# Editing a nanobody against TrpR like protein, YerC/YecD

Target sequence: MTIDTKISHTDSDALAEALLGMESIEEVKAFLDDLCTPSELRAFAERFKVARLLDEGQLSYREISERTGASTTTVTRVARFLREMPHQGYRRVLDKMKTEKK

Starting nanobody, numbered sequentially along the chain: QVQLVESGGGLVQAGGSLRLSCAASGFTSTNYVMYWYRQAPGKEREWVAAISSRDGATRYADSVKGRFTISRDNAKNTVYLQMNSLKPEDTAVYYCNVWDLEDPDDPKDYWGQGTQVTVSA

In silico complex, binder last:
Amino acid sequence: MTIDTKISHTDSDALAEALLGMESIEEVKAFLDDLCTPSELRAFAERFKVARLLDEGQLSYREISERTGASTTTVTRVARFLREMPHQGYRRVLDKMKTEKK
Amino acid sequence: QVQLVESGGGLVQAGGSLRLSCAASGFTSTNYVMYWYRQAPGKEREWVAAISSRDGATRYADSVKGRFTISRDNAKNTVYLQMNSLKPEDTAVYYCNVWDLEDPDDPKDYWGQGTQVTVSA
Repeated sequence: MTIDTKISHTDSDALAEALLGMESIEEVKAFLDDLCTPSELRAFAERFKVARLLDEGQLSYREISERTGASTTTVTRVARFLREMPHQGYRRVLDKMKTEKK
Repeated sequence: QVQLVESGGGLVQAGGSLRLSCAASGFTSTNYVMYWYRQAPGKEREWVAAISSRDGATRYADSVKGRFTISRDNAKNTVYLQMNSLKPEDTAVYYCNVWDLEDPDDPKDYWGQGTQVTVSA
């Protein structure tokens, strides 16, 4: 038997597969609570709230910054992820949430 | 000192092709996105294409899909834009841009000086 000791990109795939296998909000929250420090989770939630507010399109970047506590630099970075990142991760999640609510 | 140098612009007839290059130097990041943007006279700068350093994923603006191809030479830190089936509407100054994401709390944004592309009818 040969043991593979080489670290590979499959570590991030394993994390993604774990998240994909969750069946309830409660399971996801429990996993995130164990996986993240409180500060990490707060930063993730902040960026996602910024993305949601940008997608609604009713607030300026300054207004979003004031409402979320995120810097205007952070708001600008999230906006660029929404529009110009190759993978479109925020866009895909936000579009799914809108479709599922209809 | 990060420097981005574009080349390959010029005058071409409609239906023709050009290949733009952007050479990056002084750049050590392993997590970044390279972009092409363009700005026509009297218009705002617009995004054209992107390629990720991590997995080579690409994305294109709707106006250029199927005509333009972005690619990267990993060994040289050089990105290319192959522009086929050019139209007069593609006339613009084309800018190379790197968005360096190595430090997610402090991303760096670097721009080239641009190269002119003119497409005649």

All structures and binding changes here are computed, not measured.

## Y35P+D55G+R59H

After Y35P+D55G+R59H, the binder is predicted to hold the target more tightly. In CDR2, H59 keeps arginine's contacts with target P86 and Q88 but drops its hydrogen bond to the target's R83 backbone. G55 loses only a glancing contact. In CDR1, P35 gives up tyrosine's packing and its bond to the target's E84 backbone, which binder W47 now bonds instead. No single edit can be credited, and all three enter the parent sequence.

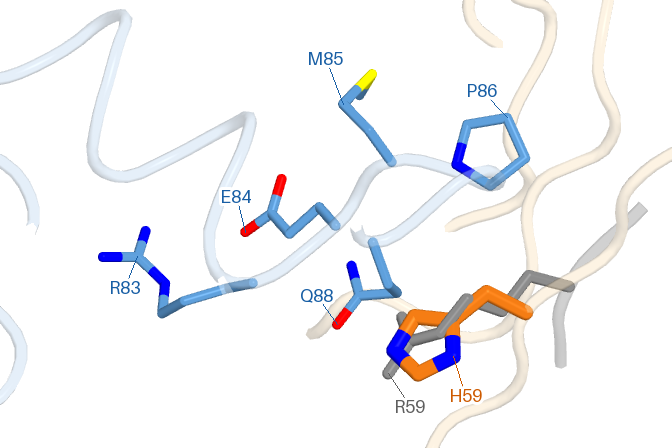
R59H beside target R83, P86 and Q88, with the old side chain gray, the new one orange and target residues blue. Dashes in these pictures mark polar contacts in a single prediction; a bond that most other predictions lack is treated as absent in the text.

## A50P+L101R

For A50P+L101R, the prediction is much weaker binding than the parent sequence, with no reliable pose. Binder A50 packs against target P86, and L101 in CDR3 against target F81. Proline may distort the strand, while arginine brings charge to a hydrophobic contact.

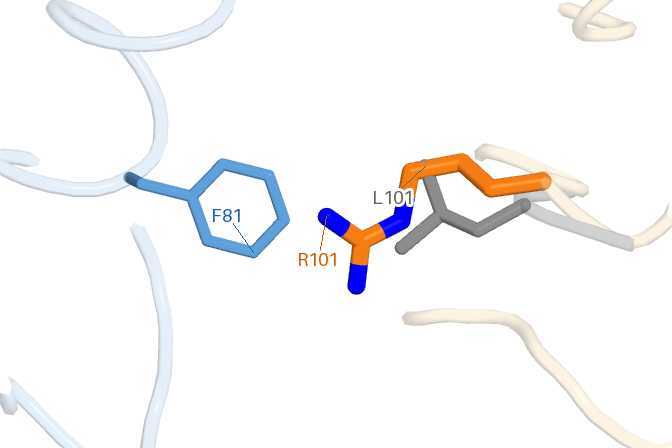
L101R near target F81, overlaid on the earlier pose.

## N97D+P104N

Modelling N97D+P104N suggests poorer binding. In CDR3, D97 turns a hydrogen bond with target R80 into a salt bridge, while N104 loses proline's backbone bond to target R77. The salt bridge looks attractive, but binder D109 already pairs with R80, so another acid may be redundant.

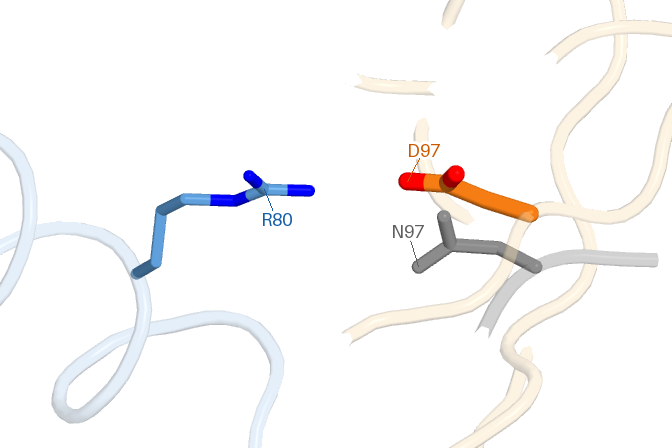
N97D beside target R80.

## I51L+T58I+H59F

With I51L+T58I+H59F, the binder is expected to grip far worse, and no convincing complex emerges. Binder I51 and T58 only graze target P86. H59 is the likelier sensitive spot, since phenylalanine cannot reproduce its hydrogen bond to target Q88.

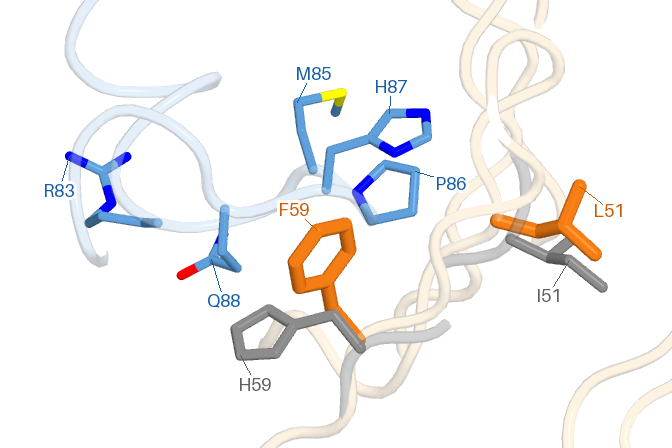
H59F and I51L near target P86 and Q88, overlaid on the earlier pose.

## P35E+S52A+D105Y

The binder bearing P35E+S52A+D105Y engages the target far less tightly in the model, without a dependable pose. Binder P35 and D105 make only marginal contacts, whereas S52 packs on target P86 and H87. Glutamate at 35 might be repelled by nearby target E84.

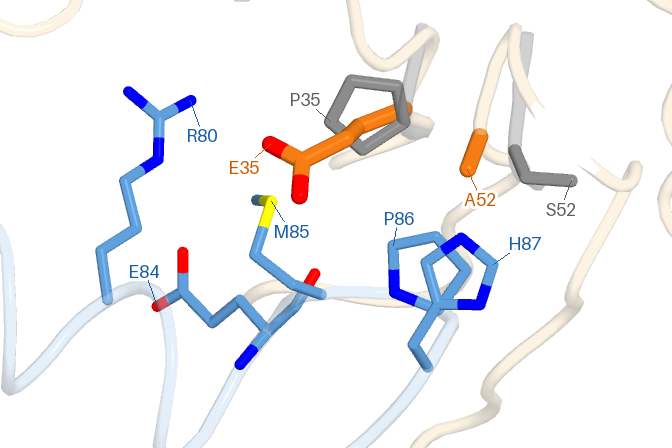
P35E and S52A near target R80, E84, P86 and H87, overlaid on the earlier pose.

## A50F+S52F+T58L

The A50F+S52F+T58L edits severely compromise predicted affinity, leaving the binding mode uncertain. Binder A50 and S52 are small residues already resting against target P86, so two phenyl rings probably crowd that loop. Position 58 has little contact to lose.

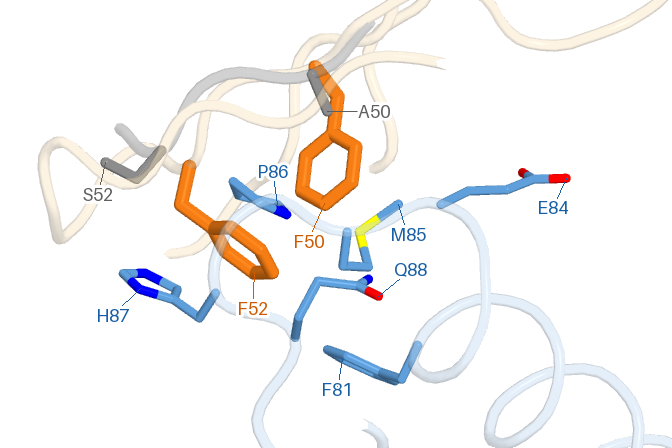
A50F and S52F near target M85, P86 and H87, overlaid on the earlier pose.

## V33Y+L101P

After V33Y+L101P, the modelled binder holds on more tightly than the parent sequence. In CDR1, Y33 keeps valine's packing on target M85 and P86 and also reaches F81, plausibly because its ring covers more of this hydrophobic patch. P101 still packs on target F81, adds a backbone hydrogen bond to target R77, and may stiffen CDR3. Binder A50 and P107 also pick up target M85 and T73, respectively. Both edits carry forward.

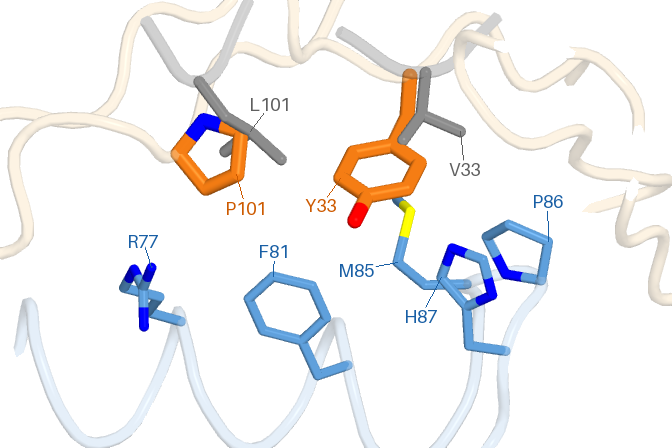
V33Y and L101P with target R77, F81, M85 and P86.

## R54L+A57F

For R54L+A57F, predicted binding is essentially unchanged. L54 packs on target H9 as arginine does, and F57 extends alanine's contact from target P86 to H87. This part of CDR2 seems to have room for a ring without rewarding it. Neither edit is kept.

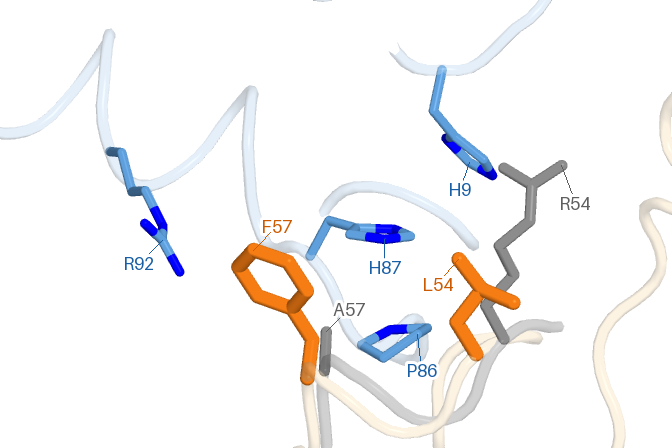
A57F and R54L with target H9, P86 and H87.

## T58S+D105K

Modelling T58S+D105K suggests about the same binding, so the parent sequence stays. Before and after, binder position 58 just brushes target P86, and 105 brushes target T73. Even a charge reversal passes, probably because 105 is peripheral in this pose.

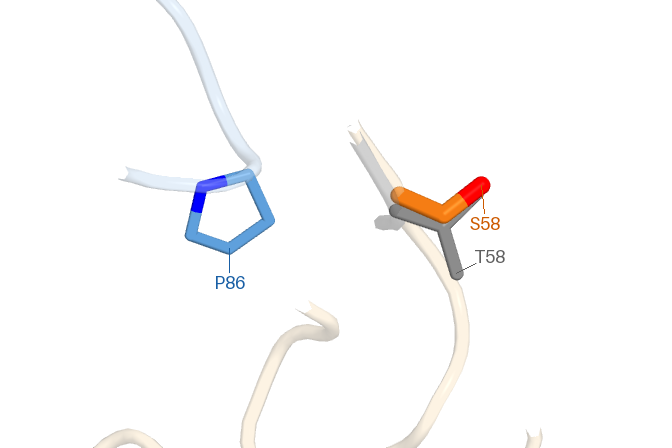
T58S beside target P86.

## Y33V+H59R+P101L

With Y33V+H59R+P101L, the computed grip is far worse, and no pose can be trusted. All three restore starting residues, removing the tyrosine that reaches target F81, the histidine against target P86 and Q88, and the proline whose backbone bonds to target R77. Together they appear important, though their shares are unknown.

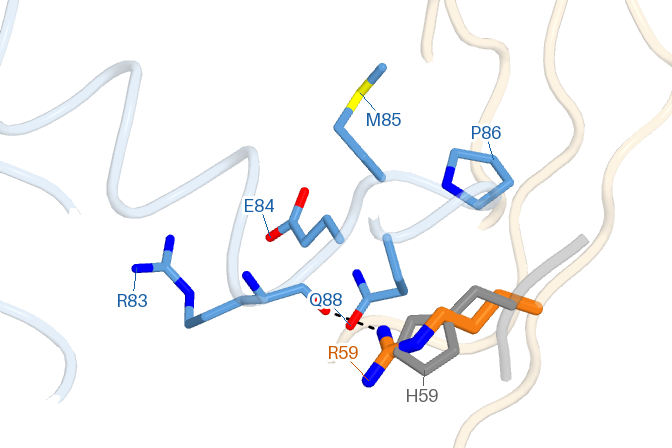
H59R with target R83, E84, M85, P86 and Q88.

## S52N+R54Y+N97D

The binder bearing S52N+R54Y+N97D is predicted to engage far less tightly than the parent sequence. N52 gains a hydrogen bond to target H87 but leaves P86, Y54 only skims target H9, and D97 again bridges to target R80. Binder A50 and P107 lose their packing on target M85 and T73. The new polar contacts apparently cannot make up for a poorer fit.

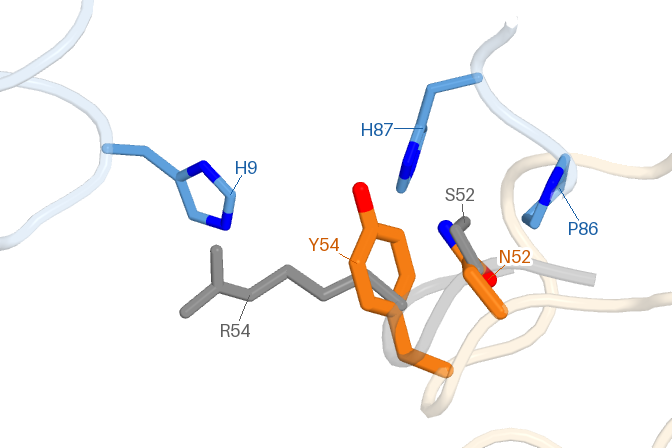
S52N and R54Y with target H9, P86 and H87.

## W99F+D109W

The W99F+D109W edits sharply reduce predicted affinity and yield no credible pose. In CDR3, W99 spans target R77, R80, F81 and M85, and D109 forms a salt bridge with R80. Phenylalanine offers less surface, and tryptophan cannot replace the charge, so either could be responsible.

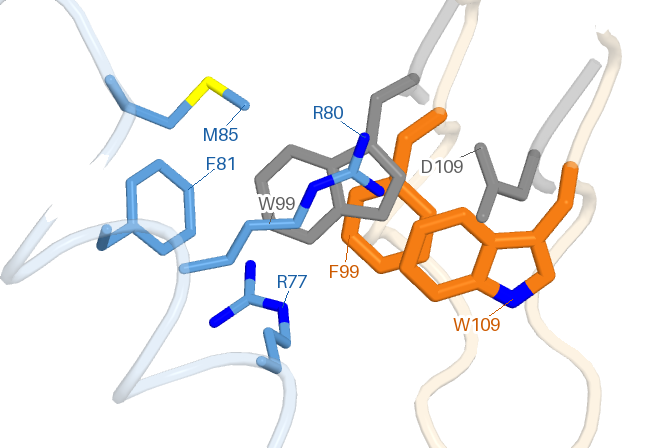
W99F and D109W near target R77, R80, F81 and M85, overlaid on the earlier pose.

## I51R+R54I+H59F

After I51R+R54I+H59F, the binder is expected to hold on far more loosely, and its placement is unresolved. Phenylalanine again replaces the polar ring against target P86 and Q88, and isoleucine replaces the arginine on target H9. Binder I51 hardly meets the target and usually faces a nanobody's core, where arginine could disturb the fold.

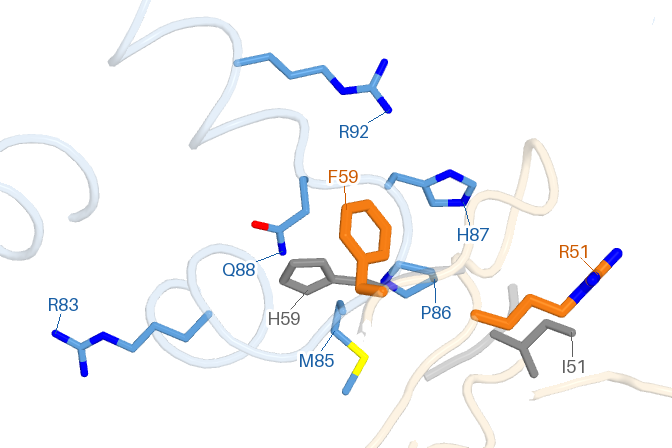
H59F and I51R near target R83, P86 and Q88, overlaid on the earlier pose.

## P35L+R54K

For P35L+R54K, predicted binding improves on the parent sequence. L35 lightly touches target E84 as well as R80 and M85, while K54 eases away from target H9. Binder H59 gains packing on target E84 and M85. The edited residues' own contacts explain little, though leucine may suit the strand better than proline. Both edits are kept.

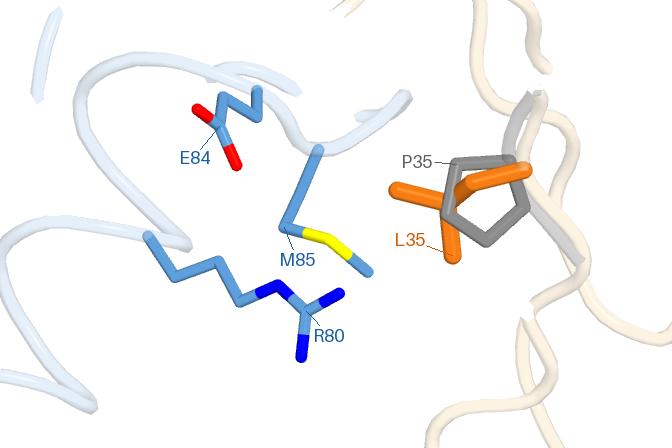
P35L with target R80, E84 and M85.

## A50M+N97D

Modelling A50M+N97D suggests much poorer binding, with no well-defined complex. Binder A50 already packs against target M85, so methionine may not fit. D97 again puts an acid by target R80, and every mutant carrying it fares worse, though it never appears alone.

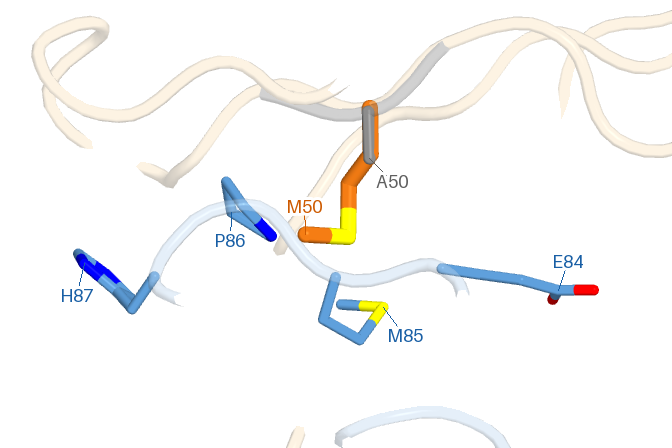
A50M near target E84, M85 and P86, overlaid on the earlier pose.

## I51Y+H59R

With I51Y+H59R, the modelled binder grips worse. Y51, like isoleucine, scarcely reaches target P86. R59 retains the bond to the target's R83 backbone that H59 makes in this parent sequence, but loses the Q88 hydrogen bond and E84 packing. Binder A57 also slips off target P86 and H87, and contacts gained nearby apparently do not compensate.

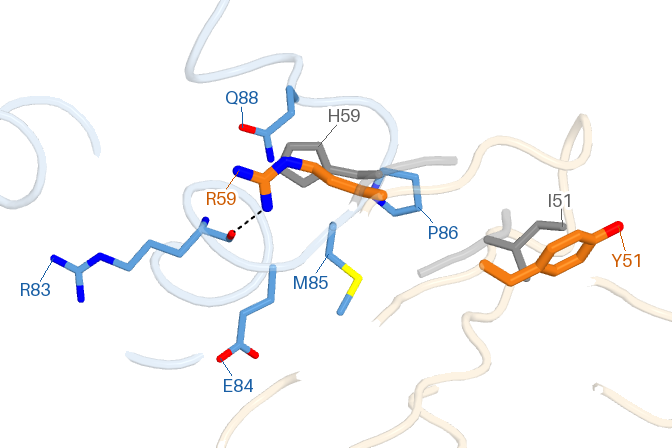
H59R and I51Y with target R83, E84, P86 and Q88.

## S52R+P104A

The binder bearing S52R+P104A is computed to engage less tightly than the parent sequence. Like asparagine, R52 trades packing on target P86 for a hydrogen bond to H87. A104 packs on target R77, which proline only grazes, but binder W47 loses its bond to the target's E84 backbone. The longer residue at 52 may shift how CDR2 sits.

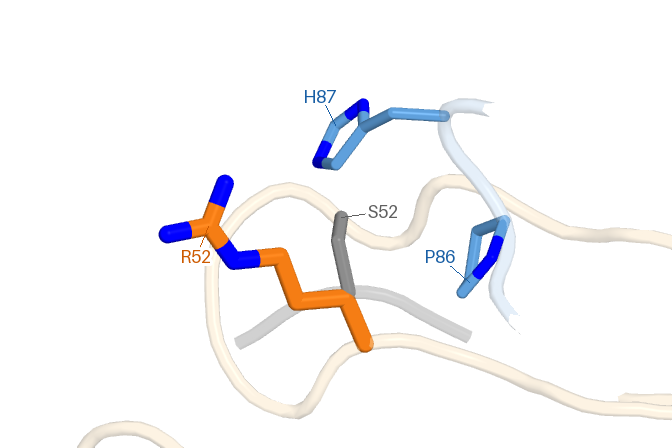
S52R with target P86 and H87.

## What the target wants

The best design carries V33Y+Y35L+R54K+D55G+R59H+L101P. It is predicted to bind far better than the start, with moderate confidence in its interface.

Final sequence: QVQLVESGGGLVQAGGSLRLSCAASGFTSTNYYMLWYRQAPGKEREWVAAISSKGGATHYADSVKGRFTISRDNAKNTVYLQMNSLKPEDTAVYYCNVWDPEDPDDPKDYWGQGTQVTVSA

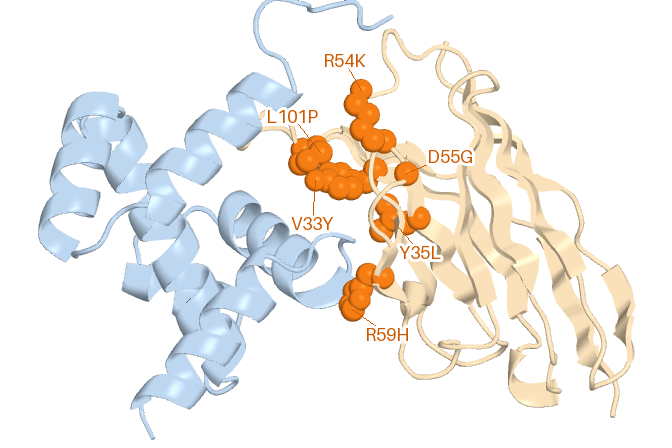
The final complex, with the target pale blue, the binder pale orange and side chains that differ from the start as orange spheres.

The predictions favor broad aromatics at binder 33 and 99 over target F81 and M85, with proline at 101 against target F81 and R77. Target R80 is best met by one acid, binder D109, alongside neutral hydrogen bonds from N97 and framework Y37. Binder Y37 and W47 also hold target E84.

Along the target's M85 to Q88 loop, the predictions favor small residues at binder 50 and 52 and histidine at 59, which can both pack and hydrogen bond. Binder 57, 58 and 105 look more forgiving, as does 54 with leucine or lysine.

The edits to avoid are added bulk at 50 or 52, an acid at 35 or 97, phenylalanine or a return to arginine at 59, and replacing I51, W99 or D109. Since every mutant combines edits, these preferences are inferences, firmest where they recur.